# Varying a minibinder against a response regulatory domain-containing protein

The target was a response regulatory domain-containing protein from Methylobacteriaceae.

Target sequence: MQQTVSSGGAYGVQVLIAGRHKQWRDDVAAQLRRAGFAPTTVDCGVDAMTVLALGLPVDVLVTESSLSGELGSVELALEARALRPDLPIILASDGCREQVEAAELQADDLYVVAAERTDAVASTVREALNARI

Starting minibinder sequence: PSERERRVASNLAMHRNFVGMATTWALRRISRKNAEELVEELRKKAIEAAYQAESLSEFISAARDIMDEFLRKVVELKAAQ

A model of the two together, with the target as the first chain:
Amino acid sequence: MQQTVSSGGAYGVQVLIAGRHKQWRDDVAAQLRRAGFAPTTVDCGVDAMTVLALGLPVDVLVTESSLSGELGSVELALEARALRPDLPIILASDGCREQVEAAELQADDLYVVAAERTDAVASTVREALNARI
Amino acid sequence: PSERERRVASNLAMHRNFVGMATTWALRRISRKNAEELVEELRKKAIEAAYQAESLSEFISAARDIMDEFLRKVVELKAAQ
Repeated sequence: MQQTVSSGGAYGVQVLIAGRHKQWRDDVAAQLRRAGFAPTTVDCGVDAMTVLALGLPVDVLVTESSLSGELGSVELALEARALRPDLPIILASDGCREQVEAAELQADDLYVVAAERTDAVASTVREALNARI
Repeated sequence: PSERERRVASNLAMHRNFVGMATTWALRRISRKNAEELVEELRKKAIEAAYQAESLSEFISAARDIMDEFLRKVVELKAAQ
């Protein structure tokens, strides 16, 4: 039997997916599972922050620009980076202005993907992880 | 150790991370005195949740409610400064 290709301890690479739209979250999670990653989905910034604050394994954060509740995607990215300085963050954005603002918040390891390109998230995750070696 | 004992130990380890991160977050936004008071309130609730949650899902859900209340209180105090 070939050994597992997992790179995150006992599980595969742990990807936290934060997004307001269930169909988007489900599509991204499916793409990530096909790529061998281990996705977990949440629908709001507070839930994402809770997972991070609890110290649960997260190797990459993927956030839709639209999140439910008080904590928006820009604030989530800021706080996630403050909590975990080495955490790669992928923003799935539908506008150029939001992309520029997200980039200004943190220059290193911030990646931007068009929100409609759910098929591009897995390759972006892999790129982000490779850059952190 | 029993399954329950392992679950509670895991929840308590997570609560320590939770408290540490909440402390750092609050200290960046409000005075040390106010931060310590709110974090102590959060810590007590997180410990109670750590013992009472019967699953990881339950603990995460309880922690979410605690975090939401904490963030609101910190924002309110910051706005009052």

All structures and binding effects described here were predicted by computation, and none was measured.

## Round 1: F59D

The mutation F59D, in the binder's third helix, brought a large predicted loss relative to the starting design. Phe59 had rested against the target's Leu54, whereas the aspartate variant could not be placed on the target reliably. A short, charged side chain was probably a poor substitute for an aromatic ring beside a nonpolar leucine. The starting design remained the running best.

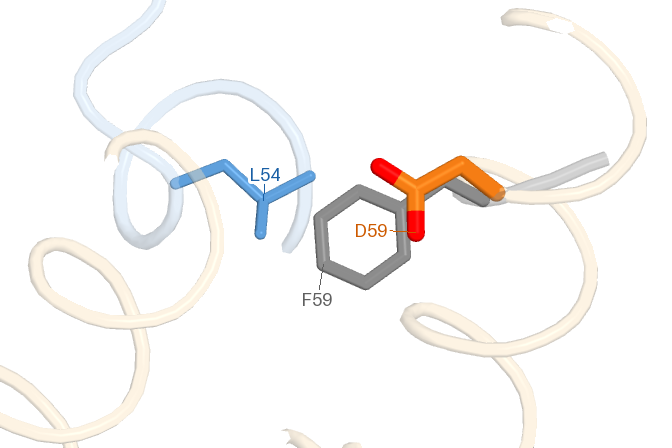
F59D overlaid on the earlier design's pose, with the old side chain in gray, the new one in orange and the target's Leu54 in blue. Only one of the repeated predictions is pictured each time, with dashes for its possible hydrogen bonds; the text goes by what most predictions agree on, which may be fewer bonds.

## Round 2: R29H

R29H, in the binder's first helix, led to a predicted loss and was dropped. Arg29 had formed salt bridges with the target's Glu75 and Glu79, and with histidine the binding arrangement became uncertain. Histidine is shorter than arginine and mostly uncharged at neutral pH, so it likely lacked the reach and charge to pair with these glutamates.

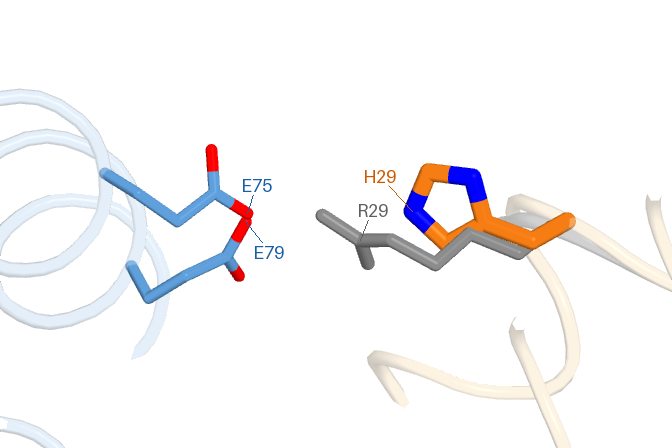
R29H superimposed on the earlier design's pose, beside the target's Glu75 and Glu79.

## Round 3: R29Y

With R29Y at the same position, the predicted loss was large. No dependable model of the complex emerged once tyrosine replaced the arginine that had bridged to the target's Glu75 and Glu79. Tyrosine is long and can donate a hydrogen bond, but it carries no positive charge, which again seemed to be what was missing. The contacts did not explain why it fared worse than histidine.

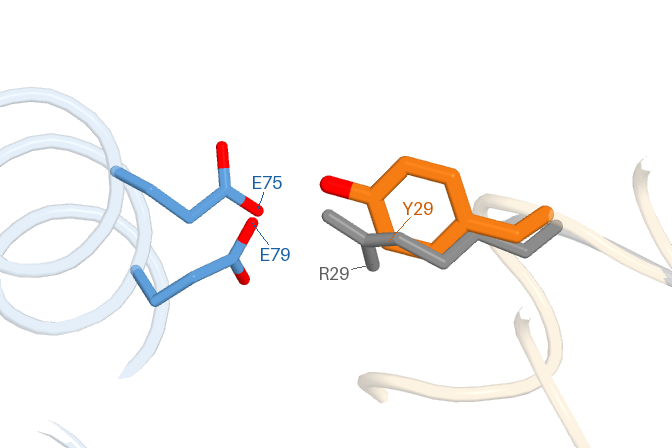
R29Y laid over the earlier design's pose, with the target's Glu75 and Glu79.

## Round 4: M14P

Putting proline into the first helix through M14P also produced a large predicted loss, leaving the starting design in place. The binder's Met14 had lain against the target's Leu54 and Leu56, and the variant had no trustworthy bound position. Proline lacks the backbone amide hydrogen that a helix uses for hydrogen bonding, so it may have distorted the helix as well as removing a long nonpolar contact.

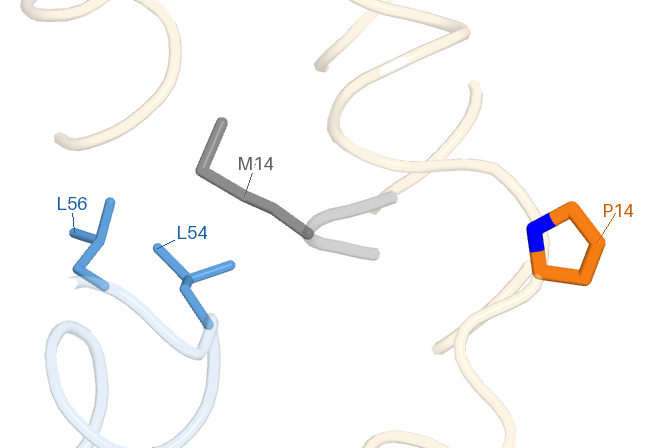
M14P overlaid on the earlier design's pose, near the target's Leu54 and Leu56.

## Round 5: M21F

M21F, farther along the first helix, gave a large predicted gain and became the running best. The binder's Met21 had touched the target's Ala53 and Leu83, while Phe21 kept Ala53 and lay against Met49 in this model. A broad, rigid ring plausibly covered this nonpolar patch better than flexible methionine, with less freedom of movement to give up on binding.

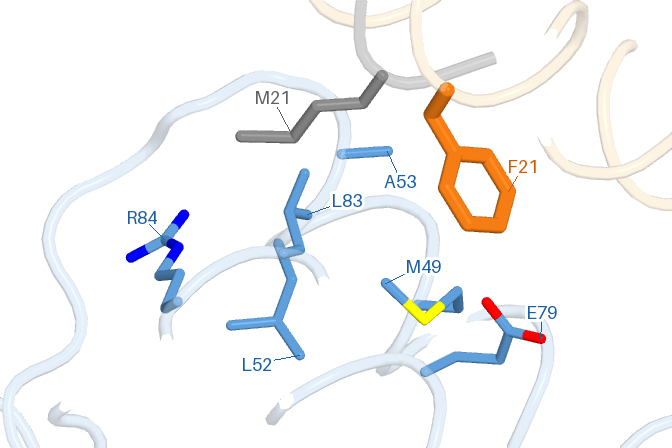
M21F among the target's Met49, Leu52, Ala53, Glu79, Leu83 and Arg84.

## Round 6: R29L

Tested on the new running best, R29L resulted in a predicted loss and was set aside. The binder's Arg29 had paired with the target's Glu79 in this design, but Leu29 made no lasting contact. Leucine generally suits helices well, so the missing charge pair was a likelier cause than damage to the fold.

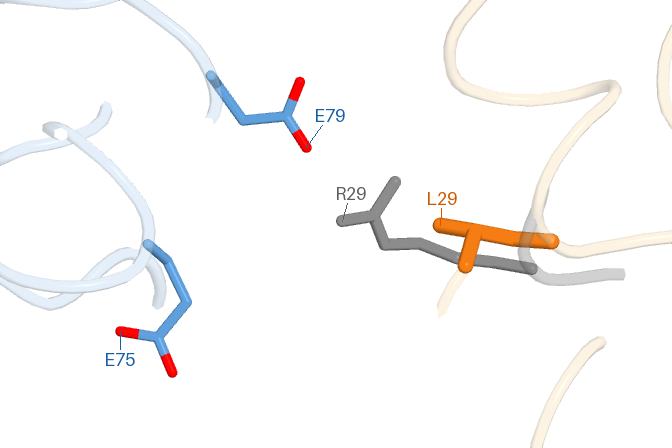
R29L opposite the target's Glu75 and Glu79.

## Round 7: L71E

A large predicted loss followed L71E in the binder's third helix, and the mutation was discarded. The binder's Leu71 had only grazed the target's Val46, yet the glutamate variant could not be positioned with confidence. So slight a contact hardly accounted for the result. The leucine may have supported the binder's own core, or the new negative charge may have been unwelcome near the target's Val46 and Glu70.

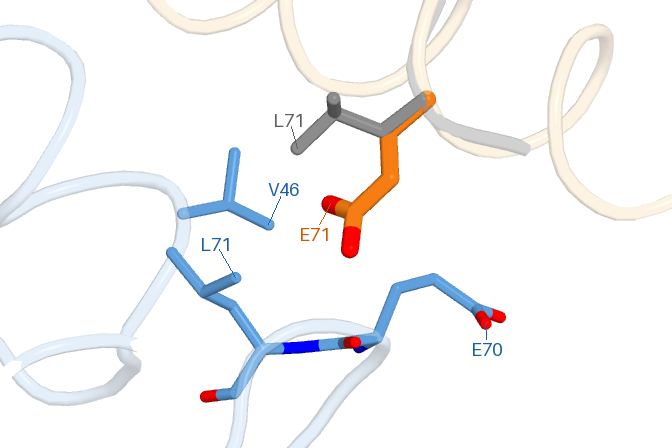
The binder's L71E superimposed on the earlier design's pose, with the target's Val46, Glu70 and Leu71.

## Round 8: N17H and R28L

Together, the first-helix mutations N17H and R28L caused a large predicted loss, and neither was kept. The binder's Asn17 had rested on the target's Leu54 and hydrogen-bonded to its backbone. His17 touched Leu54 and Gly55 but lacked that bond. The binder's Arg28 had been in marginal contact with the target's Glu79, and Leu28 found no stable partner. A poorly suited histidine or less positive charge near the glutamate could have been responsible, but the pairing left their effects unresolved.

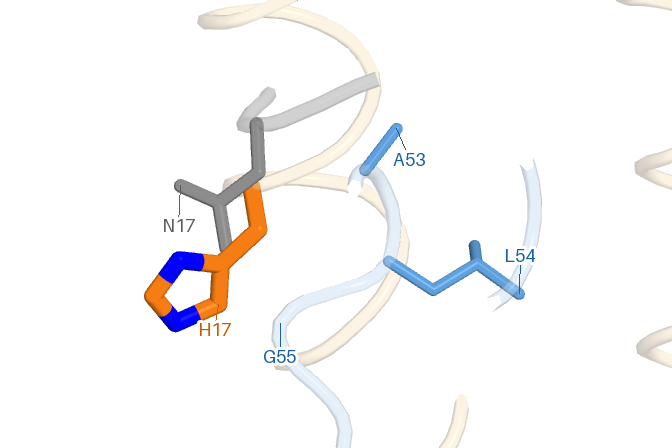
N17H beside the target's Ala53, Leu54 and Gly55.

## Round 9: I60V

I60V, in the third helix, left predicted binding essentially unchanged. The binder's Ile60 had leaned on the target's Leu56, and the smaller Val60 met Leu54 instead. Exchanging one nonpolar contact for another appeared to be an even trade, and the running best kept its isoleucine.

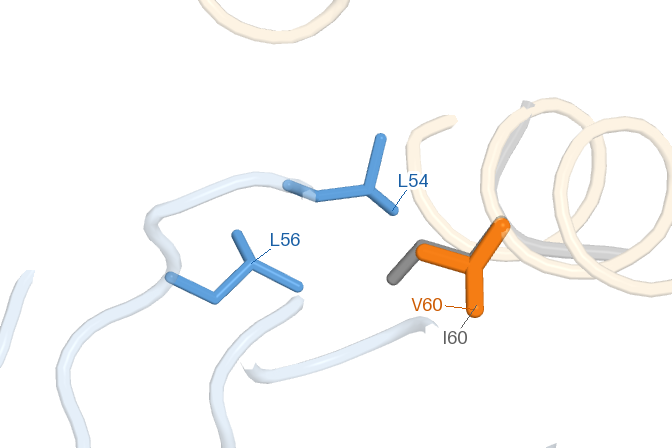
I60V with the target's Leu54 and Leu56.

## Round 10: H15V and V75K

Combining H15V in the first helix with V75K in the third yielded a predicted gain, and both joined M21F in the running best. Binder position 15 had no persistent target contact as either histidine or valine. The binder's Val75 had merely brushed Glu70, in a target loop, whereas the longer, positively charged Lys75 formed a salt bridge with it. That bridge offered the most visible explanation, although neither mutation was tested alone and Val15 might have helped within the binder.

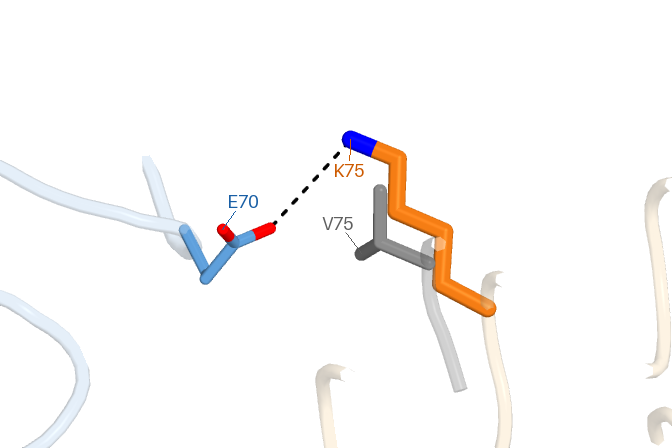
V75K next to the target's Glu70.

## Round 11: R28H and D68L

The pair R28H and D68L made no appreciable difference to predicted binding and was not carried forward. In the running best, Arg28 had formed a salt bridge with the target's Glu79, which His28 gave up. On the binder's third helix, Asp68 had scarcely reached the target's Val46, while Leu68 settled against Val46 and Glu70. The binder's Arg72 also gained a salt bridge to Glu70. These additions may have offset a cost at position 28, or both mutations may have mattered little.

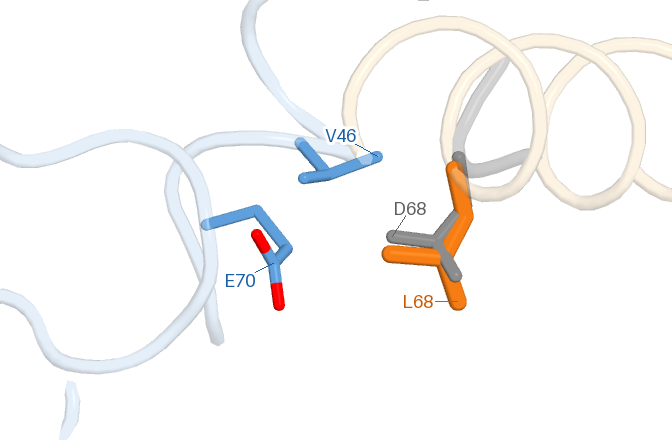
D68L alongside the target's Val46 and Glu70.

## Round 12: I60L

Neither a predicted gain nor a loss came from I60L, so Ile60 stayed. Leucine preserved the contact with the target's Leu56, and the binder's Met67 picked up one with the target's Thr50, to no evident benefit. Taken with the valine result, this suggested that position 60 accepted aliphatic side chains of several shapes.

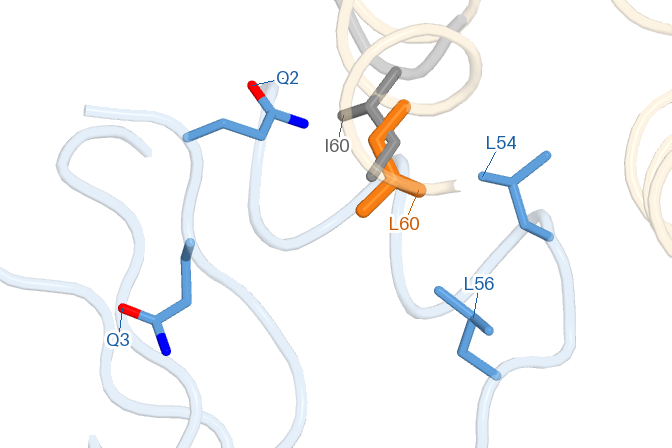
I60L with the target's Gln2, Gln3, Leu54 and Leu56.

## Round 13: W25Y

W25Y, in the first helix, delivered a predicted gain and entered the running best. The binder's Trp25 had lain against the target's Glu79, and Tyr25 retained that contact while adding a hydrogen bond to the target's Glu75. The binder's Lys75 also gained a salt bridge to that same Glu75 and a hydrogen bond to the backbone of the target's Glu70. A smaller ring tipped with a hydroxyl seemed to suit this acidic patch, perhaps also letting the lysine settle more favorably.

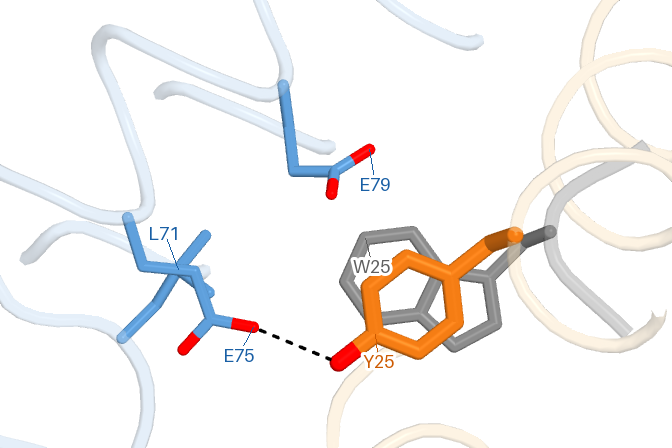
W25Y near the target's Leu71, Glu75 and Glu79.

## Round 14: R29N and M67H

Introducing R29N with the third-helix mutation M67H ended in a predicted loss, and both were dropped. The short, neutral Asn29 lost the arginine's salt bridges to the target's Glu75 and Glu79, and the binder's Tyr25 lost its hydrogen bond to Glu75. His67 kept methionine's contacts with the target's Val46 and Met49 and added a hydrogen bond to Thr50. The outcome matched the earlier replacements of Arg29, though a polar histidine on a nonpolar patch could also have contributed.

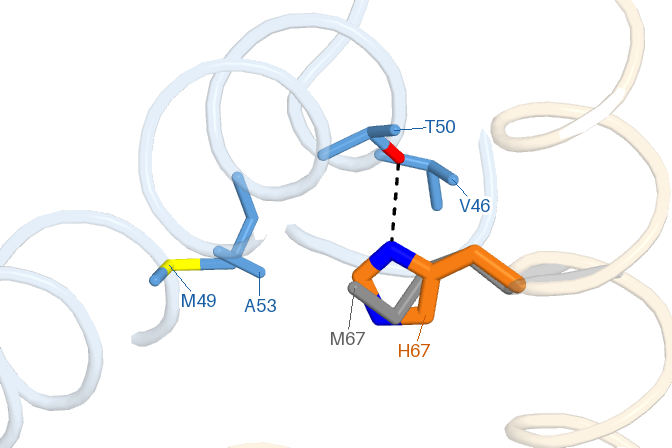
M67H facing the target's Val46, Met49, Thr50 and Ala53.

## Round 15: N17F

Predicted binding held level with N17F, and the running best stood. The binder's Asn17 had contacted the target's Leu54 and Gly55, with a hydrogen bond to the Leu54 backbone. Phe17 touched the same residues without that bond. Either the bond was worth little, or the ring's larger nonpolar surface made up for it.

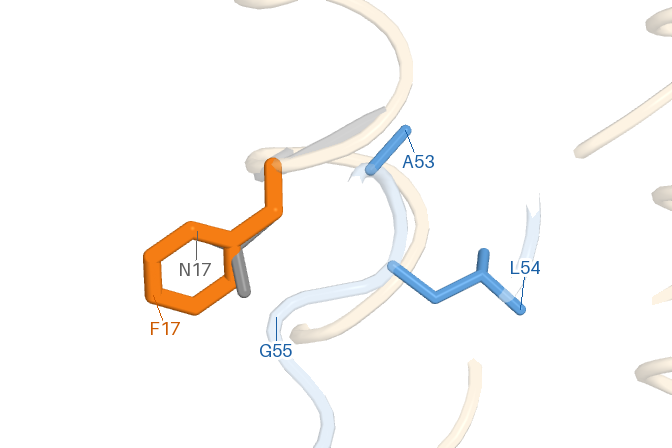
N17F by the target's Ala53, Leu54 and Gly55.

## Round 16: N17M and L56V

N17M, paired with L56V in the binder's third helix, was likewise predicted to be neutral and was not retained. Met17 stayed against the target's Leu54 and Gly55 but surrendered the backbone hydrogen bond. Binder position 56 made no consistent target contact before or after, while the binder's Ile60 gained one with Leu54. The hydrogen bond again looked replaceable, so its absence alone was unlikely to explain round 8.

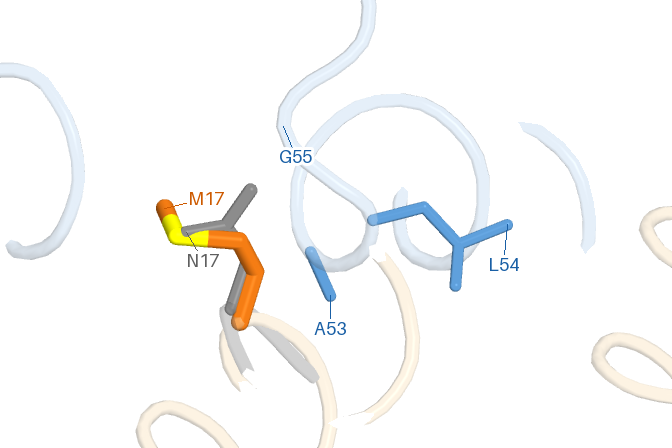
N17M with the target's Ala53, Leu54 and Gly55.

## Round 17: R28N and M67H

When R28N accompanied M67H, the result was a large predicted loss, and the running best was unchanged. Asn28 lacked the arginine's salt bridge to the target's Glu79, while His67 again touched the target's Val46 and Met49 and hydrogen-bonded to Thr50. Elsewhere, the binder's Tyr25 lost its bond to the target's Glu75. The target's Glu70 also lost its contact with binder Arg72 and its backbone bond with binder Lys75.

The wider polar network appeared to have loosened. Since Arg28 had been replaced without net cost in round 11, and M67H was never tested alone, the loss could not be assigned to either mutation.

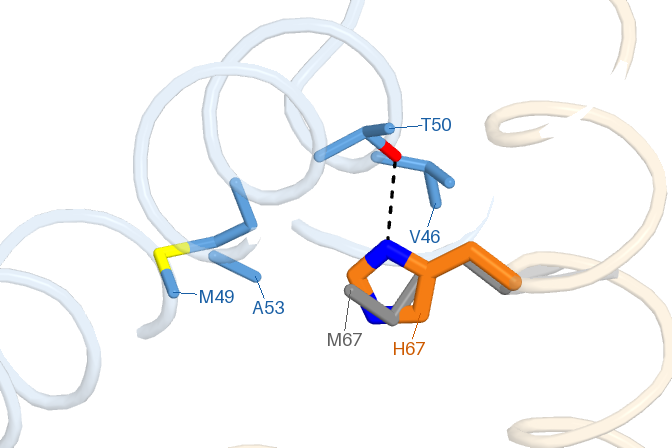
M67H amid the target's Val46, Met49, Thr50 and Ala53.

## Round 18: D68A

D68A, in the third helix, produced no clear predicted change and was not adopted. The binder's Asp68 had only skimmed the target's Val46 and Glu70, and Ala68 kept a faint contact with Val46. The binder's Arg72 no longer rested on Glu70. Neither the aspartate nor that arginine contact seemed to contribute much.

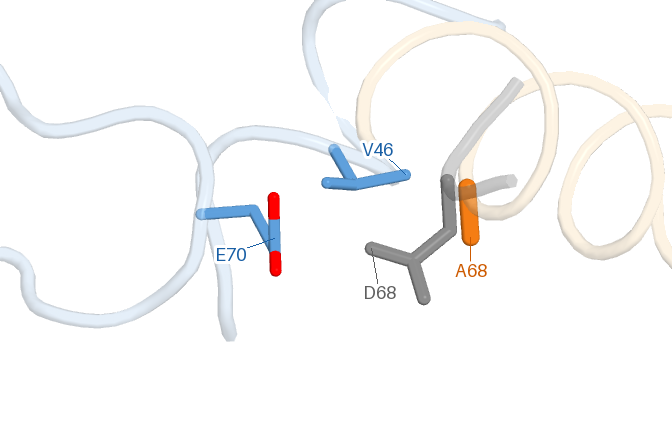
D68A near the target's Val46 and Glu70.

## The final design

The best design overall came from round 13 and carried H15V, M21F, W25Y and V75K. It showed a large predicted gain over the start, and its interface was modelled with confidence.

Final minibinder sequence: PSERERRVASNLAMVRNFVGFATTYALRRISRKNAEELVEELRKKAIEAAYQAESLSEFISAARDIMDEFLRKVKELKAAQ

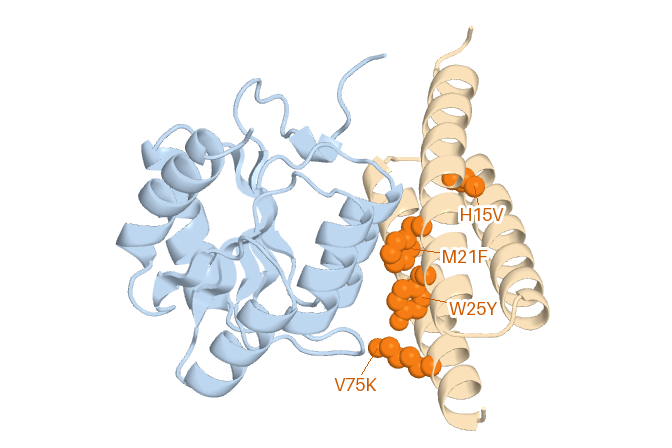
The whole final complex, with the target in pale blue, the binder in pale orange and the side chains that differ from the start as orange spheres.

## What this target wants from a binder

The predictions favored nonpolar cover for the target's surface from Val46 to Leu56. In the final design, binder Phe21, the source of the largest predicted gain, lay against the target's Met49, Ala53 and Leu83. The binder's Met14, Phe18, Phe59, Ile60 and Ala63 surrounded the target's Leu54 and Leu56, and its Met67 covered Val46 and Met49. A backbone hydrogen bond from binder Phe18 to target Ala53 and a salt bridge from binder Arg64 to target Asp47 were also present, though neither position was varied.

Opposite the target's Glu70, Glu75 and Glu79, the predictions favored long, positive side chains and a hydrogen-bonding aromatic ring. Support was strongest for Arg29 and Tyr25, while the evidence for Arg28 and Lys75 came only from paired mutations. Binder positions 17, 60 and 68 tolerated several nonpolar replacements without a predicted gain.

The changes to avoid were aspartate at binder position 59, glutamate at 71, proline at 14 and every tested replacement of Arg29. The predictions also disfavored N17H with R28L, and both combinations containing M67H despite its added hydrogen bond.